Fitting a nanobody to a bacterial mRNA interferase

The surface this nanobody covers on its target, a bacterial mRNA interferase, is a patch of strands and adjoining loops. It offers positively charged lysine and arginine side chains, the hydroxyls of serines and threonines, and some nonpolar ground.

Target sequence: MNIKRGEVWLAALDPTIGSEIQKTRPVIVVSNDINNANNSVVSVIPITSNVTRILSFEVFIPAGVASLTKDSKAKTDQIRTLDKSRLVKRYGALPAVYTQQLNTALKLHLALP

Starting nanobody: EVQLVESGGGVVQPGGSLRLSCAASGFTFSSRNMYWYRQAAGIERELIASILSSGRIYYVDSVKGRFTISRDNSENTMYLQMNSLRAEDTGLYYCAADRDGSDDFLPGYWGQGTLVTVSS

Modelled complex:
């Protein structure tokens, strides 16, 4: 399984608790590629189709980008470690404009310089 | 009770055209994202076109320029105009819709499918 940063994968997120994003849904791999090549886990940002409101640490991703079927947003506040076995199917890779927006949103959410 | 009923499938020669219809009932059609999927023998269902409640339209590359998705909210009907058909377009064509209020990425409602066969 060859997993790269910026790729969108369908991932099984359950079990979860409380307000954690659940179900099987697209996620964006955000762990670095040294990790992705060598470790059994990756860090991911889940994607939701609820685009009613886009917060400053969320990123809008229109339908068709990375084979997403509907307008979506990435929720950096739901960043999560997954075992690679949770990744079921590769949808594609984000264009650079969206990974750049995601980098900015991650810095904001995690209070990084 | 949600129902999606496809029609318009049939046998057609390469280069020919077909128009598929999907009659919908049991939900508010105008507010719902709608999709066409197809399934060739031995392959998973694949999305081919989306028409969102906003009017935004998406096509996969393999049908772009040949297929046109549309909807008529007054008739609760979605359409797929298929032109320049190829043998690889052969398959079972499904109408699909999202569940109300759901954040699922796979559609929650499906029709039974209508068969399209492209053969000489």
């Amino acid at each position: 399984m060859n997993i790269k940063r910026g790729e969108v994968w369908l991932a099984a997120l359950d079990p979860t608790i409380g307000s954690e994003i659940q179900k099987t849904r697209p996620v964006i791999v955000v762990s670095n590629d040294i990790n992705n090549a060598n470790n059994s886990v990756v860090s991911v940002i889940p994607i939701t189709s609820n685009v009613t409101r886009i917060l400053s640490f969320e990123v809008f991703i229109p339908a068709g980008v990375a084979s997403l079927t509907k307008d979506s947003k990435a929720k950096t506040d739901q960043i999560r470690t997954l075992d690679k076995s949770r990744l079921v199917k590769r949808y594609g890779a984000l264009p650079a404009v969206y990974t750049q927006q995601l980098n900015t949103a991650l810095k904001l959410h995690l209070a990084l310089p | 009770e949600v129902q999606l009923v496809e029609s318009g499938g049939g046998v057609v020669q390469p280069g020919g055209s077909l128009r598929l219809s999907c009659a919908a009932s049991g939900f508010t059609f105008s507010s719902r994202n709608m999709y066409w999927y197809r399934q060739a023998a031995g392959i998973e269902r694949e999305l081919i076109a989306s028409i969102l409640s906003s009017g935004r339209i998406y096509y996969v590359d393999s049908v772009k320029g040949r297929f046109t998705i549309s909807r008529d909210n007054s008739e609760n009907t979605m359409y797929l105009q298929m032109n320049s058909l190829r043998a690889e377009d052969t398959g079972l064509y499904y109408c699909a819709a999202d569940r109300d209020g759901s954040d699922d990425f796979l559609p929650g409602y499906w029709g039974q499918g209508t068969l399209v066969t492209v053969s000489s």

Numbering runs sequentially along each chain, with no antibody scheme. The binder's three variable loops, CDR1, CDR2 and CDR3, all reach the target. Each mutant is made from the best design so far, called the reference, and replaces it only by coming out ahead. All structures and binding effects here are computed, and none is measured in a laboratory.

Mutant 1. Problem: What do Y35->N in CDR1, Y58->W in CDR2 and F105->D in CDR3 do together? Solution: They are predicted to impair binding severely. In the reference, binder Y35 rests on target T69, Y58 on target G64, and F105 in a pocket lined by target R25, P26, I47, T48, S49, K70 and S72. The mutant cannot be placed reliably. Trading that ring for a small charged group is a plausible cause, though no edit is isolated.

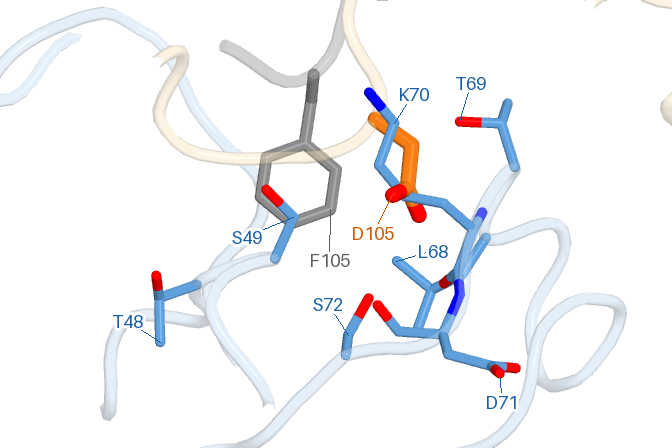
F105->D overlaid on the reference pose near target T48, S49, K70 and S72, with the old side chain gray, the new one orange and the target blue. These views use one predicted model apiece and draw its polar contacts as dashes; the text counts only contacts that most of the models share.

Mutant 2. Problem: How does the binder fare with Y35->F, R56->L in CDR2, and D103->Y and D104->F in CDR3? Solution: It comes out far behind in the prediction, with no dependable binding geometry. The edits remove the salt bridges from binder R56, D103 and D104 to target D71, R25 and K23, respectively. Greasier side chains probably make poor partners for these charges.

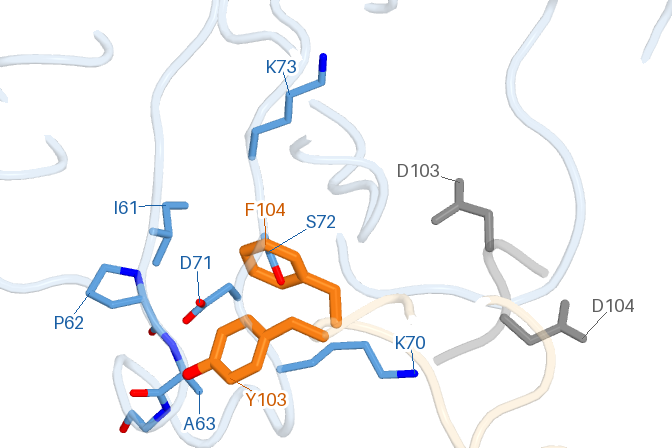
D103->Y and D104->F superimposed on the reference pose, with target G64, K70, D71 and S72.

Mutant 3. Problem: What follows from N33->D in CDR1, L52->Q in CDR2, and F105->Y and L106->I in CDR3? Solution: The modelled interface improves, and this becomes the reference. Binder D33 turns a glancing contact with target K70 into a salt bridge, while Q52 lies against that lysine as leucine does. Binder Y105 stays in the pocket and adds hydrogen bonds to target S72 and the backbone of T48 and S49, suggesting that a hydroxyl suits this polar lining. Binder I106 gains contact with target T24, although Y35 stops leaning on target T69 and framework E44 loses its salt bridge to target K89. The credit belongs to the edits as a group.

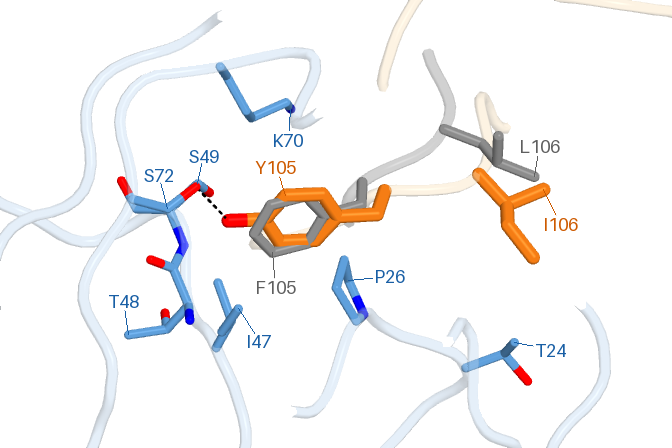
F105->Y and L106->I among target T24, P26, T48, S49 and S72.

Mutant 4. Problem: Where do Y35->Q and the CDR3 edits S102->P and I106->L lead? Solution: They are predicted to boost binding, and all carry forward. Binder L106 reaches target L10 as well as T24, whereas Q35 gives up tyrosine's hydrogen bond to target K70. Binder P102 only grazes the target, but proline may steady the loop: nearby, D100 gains a salt bridge and D103 a backbone hydrogen bond, both to target K23. Binder D104 loses its own bridge to that lysine, and R56 settles against target V51.

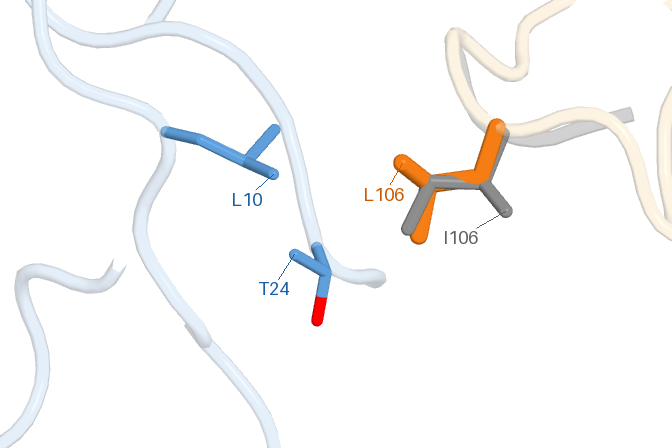
I106->L beside target L10 and T24.

Mutant 5. Problem: What is the effect of D33->E, S50->T in CDR2, Y105->K and L106->T? Solution: The modelled interface deteriorates sharply, leaving no trustworthy pose. The edits touch the binder's salt bridge to target K70, its hydrogen bond to the target T69 backbone, the pocket ring and the packing on target L10 and T24. A lysine so near target K70 may be especially unwelcome.

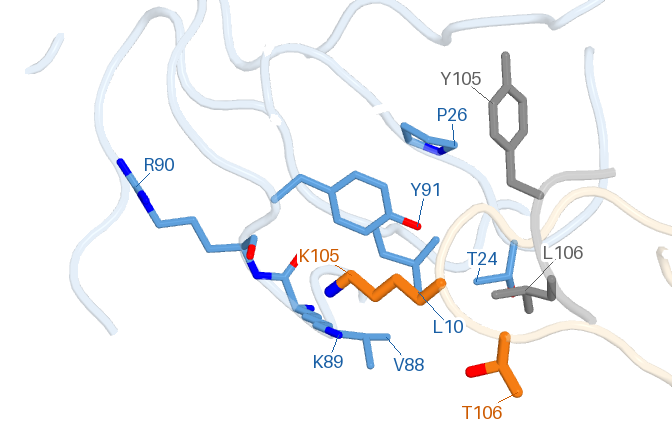
Y105->K and L106->T laid over the reference pose, with target L10, T24, P26 and Y91.

Mutant 6. Problem: How do Q52->Y, R56->Y and L106->M compare with the reference? Solution: They are predicted to diminish binding greatly, and the binder's position becomes uncertain. Tyrosine cannot reproduce the salt bridge from binder R56 to target D71, and a ring may be too bulky where Q52 meets target K70. Methionine's share in the result is unknown.

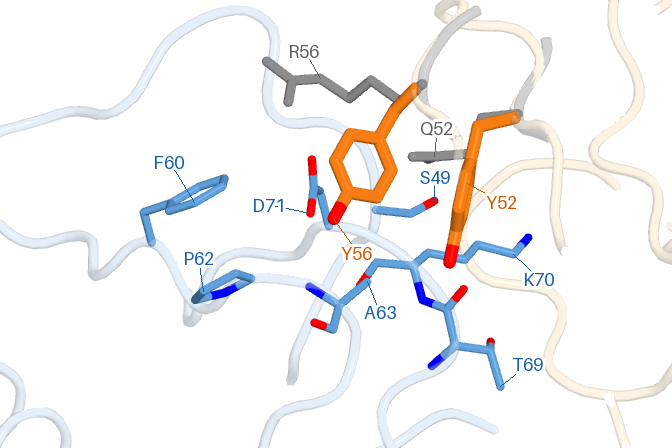
Q52->Y and R56->Y overlaid on the reference pose near target S49, K70 and D71.

Mutant 7. Problem: What happens with Q35->D, G101->D in CDR3 and L106->W? Solution: This mutant falls far behind in the prediction and finds no convincing placement. In the reference, binder Q35 only brushes target K70, and G101 has no lasting contact. Tryptophan may crowd target L10 and T24, or losing glycine may strain the loop, but these remain guesses.

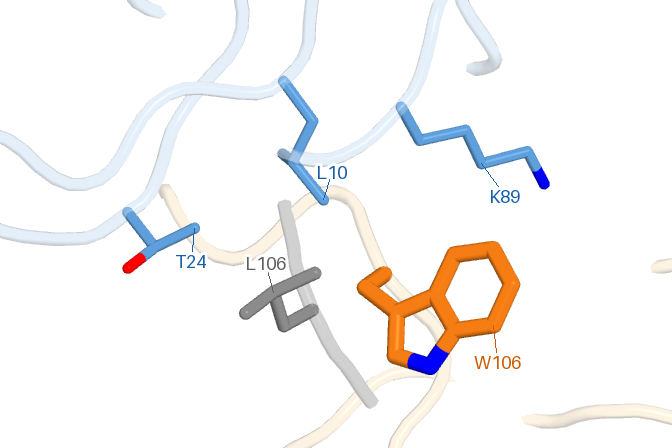
L106->W with target L10, T24 and K89.

Mutant 8. Problem: What does Q35->Y, a return to the starting residue, do alone? Solution: It is predicted to improve binding and joins the reference. Binder Y35 hydrogen-bonds to target K70, which glutamine scarcely reaches, while D33 stops packing against that lysine but keeps its salt bridge. This suggests that mutant 4 advances despite its edit at position 35.

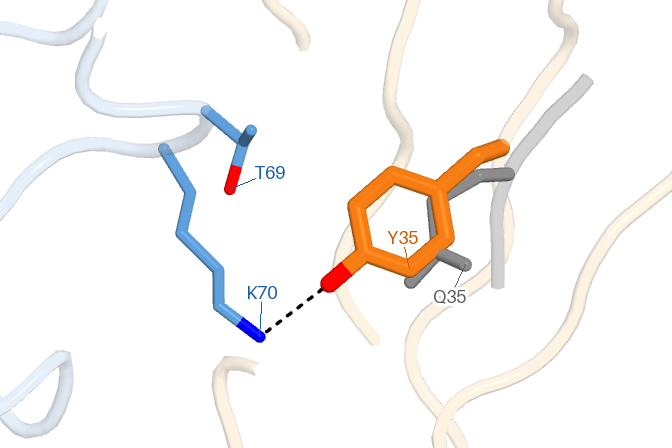
Q35->Y next to target T69 and K70.

Mutant 9. Problem: What comes of Q52->R with the CDR3 edits D98->T, P102->S and L106->G? Solution: Binding is predicted to be heavily impaired, and no reliable complex emerges. Threonine cannot keep the salt bridge from binder D98 to target K70, and arginine brings positive charge toward that same lysine. Glycine also leaves no side chain for target L10 and T24, so several losses may add up.

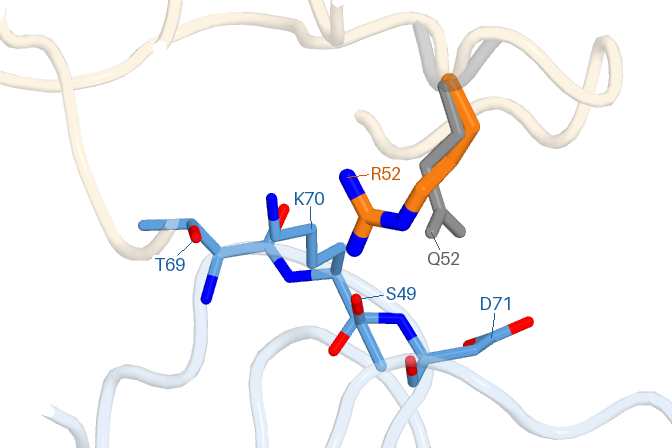
Q52->R superimposed on the reference pose, with target S49, T69, K70 and D71.

Mutant 10. Problem: How does the interface respond to R56->G, Y58->H, D103->N and Y105->F? Solution: It deteriorates greatly in the model. Binder G56 loses target V51 and D71, and H58 keeps target A63 but loses G64. Neutral N103 retains some hydrogen bonding but forfeits the salt bridge to target R25, and F105 fills the pocket without tyrosine's hydrogen bonds. Similar shapes seem insufficient without the polar contacts, though the blame cannot be divided.

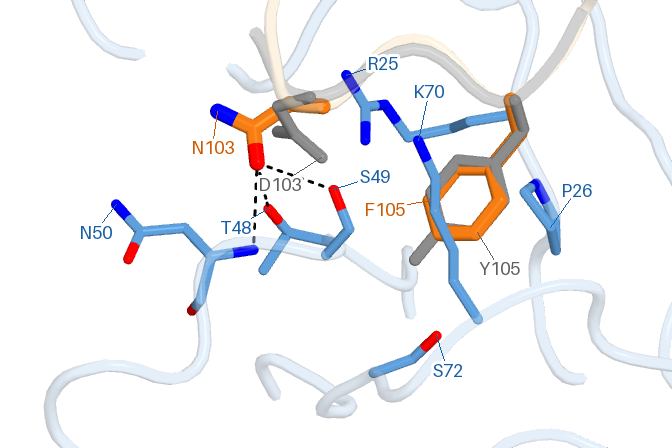
Y105->F and D103->N among target R25, T48, S49, N50 and S72.

Mutant 11. Problem: What does D104->Y do by itself? Solution: It is predicted to diminish binding. Binder Y104 keeps the backbone hydrogen bond to target K70 and adds packing against target K23, but its neighbor D103 loses its backbone bond to K23. The added contact apparently does not repay the disturbance or the lost negative charge.

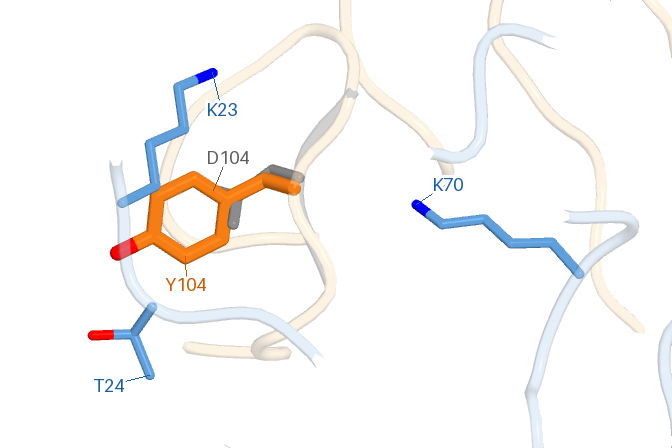
D104->Y beside target K23, T24 and K70.

Mutant 12. Problem: What if the only edit is Y105->Q? Solution: The mutant comes out far behind in the prediction. Glutamine still touches target P26 and finds target L68 and T69, but abandons tyrosine's contacts with target I47, T48, S49, K70 and S72. Binder P102 and D103 also lose their backbone bonds to target K23. The ring probably both fills the pocket and holds the loop in place.

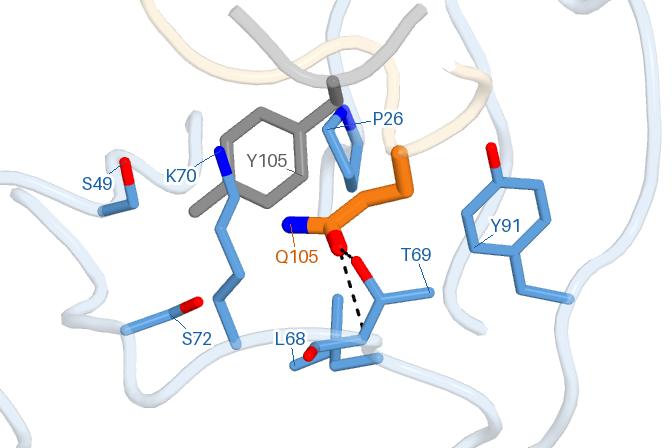
Y105->Q with target P26, S49, L68, T69 and S72.

Mutant 13. Problem: What results from D33->Q, D103->N and L106->Y? Solution: Together they are predicted to impair binding badly, and the pose is left unresolved. Neutral amides replace the binder acids that pair with target K70 and R25, while a larger ring replaces the leucine against target L10 and T24. Lost charge pairing is a likely contributor.

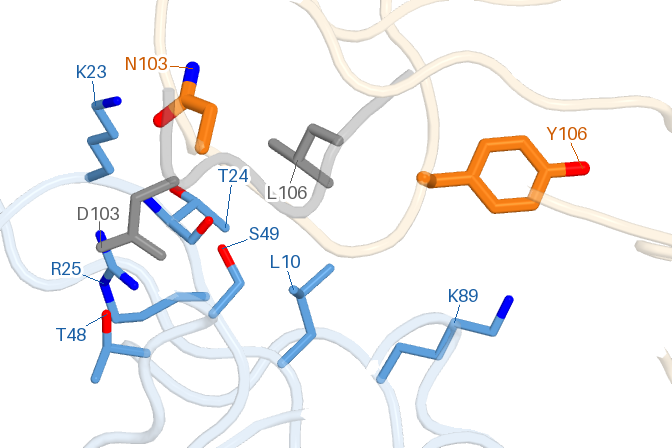
D103->N and L106->Y laid over the reference pose near target L10, T24, R25 and T48.

Mutant 14. Problem: Does D98->E, which lengthens an acid by one carbon, make a difference? Solution: Yes, the modelled interface deteriorates. The salt bridge to target K70 survives, while binder D103 loses a backbone bond to target K23 and binder D100 gains one. The longer side chain may nudge CDR3, but the contacts offer no clear explanation.

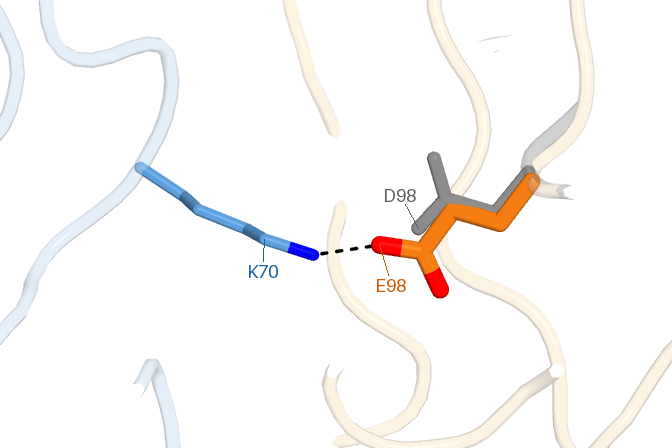
D98->E next to target K70.

Mutant 15. Problem: How does Q52->R fare alone? Solution: It lands far behind in the prediction. Arginine makes new hydrogen bonds to target S49 and the D71 backbone, but puts its positive charge close to target K70. Binder D103 loses its backbone bonds to target K23 and R25, and R56 leaves target V51, although D104 regains its bridge to target K23. Repulsion and a displaced loop plausibly outweigh the gains.

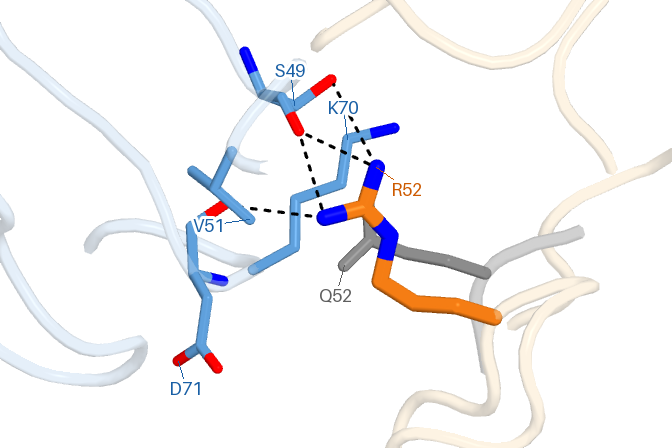
Q52->R among target S49, V51, K70 and D71.

Mutant 16. Problem: What about the small, branched side chain of D104->T? Solution: The edit is predicted to impair binding. The backbone bond to target K70 persists, and binder Y35 and Y105 gain packing on target T69 and L68, respectively. However, binder D103 loses its bond to target K23, and L106 slips off target T24. As in mutant 11, aspartate seems to help indirectly, through charge or loop shape.

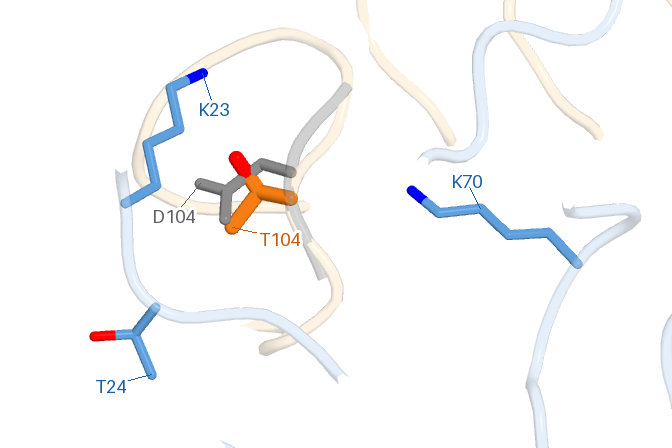
D104->T with target K23, T24 and K70.

Mutant 17. Problem: What changes with P102->D? Solution: The mutant comes out behind in the prediction. Binder position 102 keeps the backbone bond to target K23 that proline makes in the reference, but D103 loses its own. Proline's rigidity may help to position its neighbor.

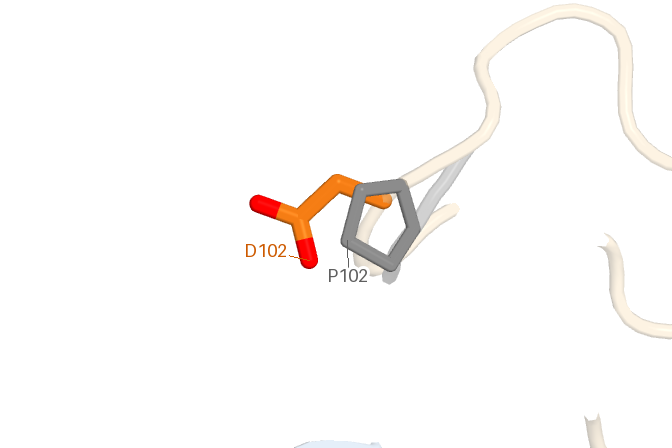
P102->D, with no target residue close enough to be drawn.

Mutant 18. Problem: What do S50->K, R56->N and D103->P do in combination? Solution: They are predicted to diminish binding drastically, with no credible docked arrangement. Lysine adds bulk and charge where binder S50 bonds to the target T69 backbone, and asparagine cannot form a salt bridge with target D71. Proline lacks both the carboxylate and the backbone NH of binder D103, so it probably disrupts the network around target R25, T48 and S49.

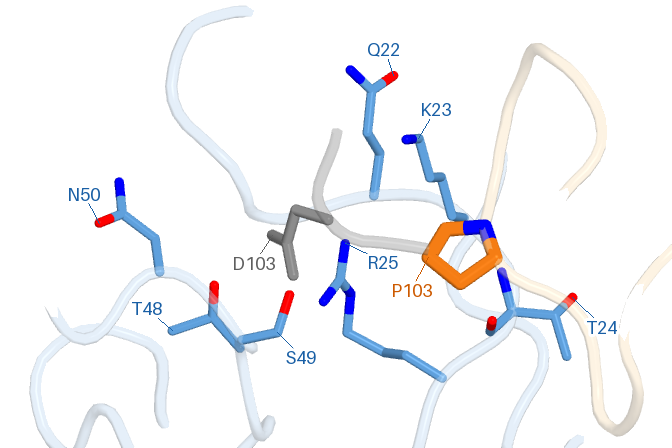
D103->P overlaid on the reference pose near target K23, R25, T48 and S49.

The best design overall is mutant 8, which comes out far ahead of the start in the prediction and has a confidently modelled interface. It carries N33->D, L52->Q, S102->P and F105->Y, with binder positions 35 and 106 back at their starting residues.

Final nanobody: EVQLVESGGGVVQPGGSLRLSCAASGFTFSSRDMYWYRQAAGIERELIASIQSSGRIYYVDSVKGRFTISRDNSENTMYLQMNSLRAEDTGLYYCAADRDGPDDYLPGYWGQGTLVTVSS

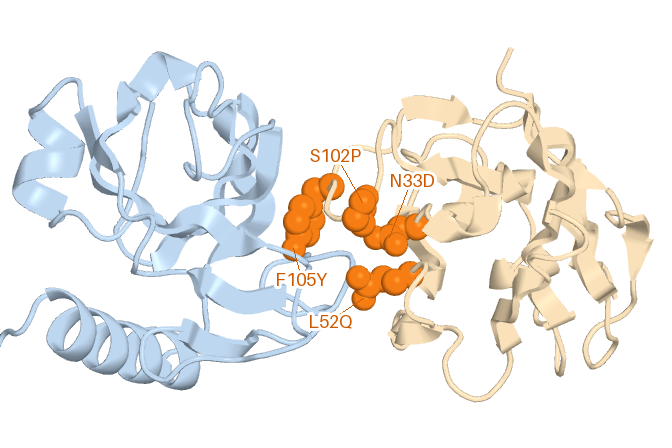
The whole final complex, with the target pale blue, the binder pale orange and the side chains that differ from the start as orange spheres.

The predictions favor a binder anchored by CDR3. Position 105 wants an aromatic ring, preferably tyrosine, to fill the pocket around target P26 and I47 and hydrogen-bond to target T48, S49 and S72. Aspartate at binder 103 pairs with target R25, though it is only ever edited alongside other positions. Around these, the favored binder residues are D100 facing target K23, P102 and D104 within the loop, and a medium-sized nonpolar L106 against target L10 and T24.

Target K70 is the other focus, and the predictions favor surrounding it with the binder's short acids D33 and D98, a hydrogen-bonding Y35 and a neutral Q52. At the edge, binder L47 and S50 hold target T69, R56 pairs with target D71, and Y58 covers target A63 and G64.

The predictions argue against placing positive charge near target K70, neutralizing the binder's acids or removing the ring at 105. They also discourage small disturbances to CDR3: every single edit that falls behind loses the backbone bond from binder D103 to target K23, even when it gains contacts elsewhere.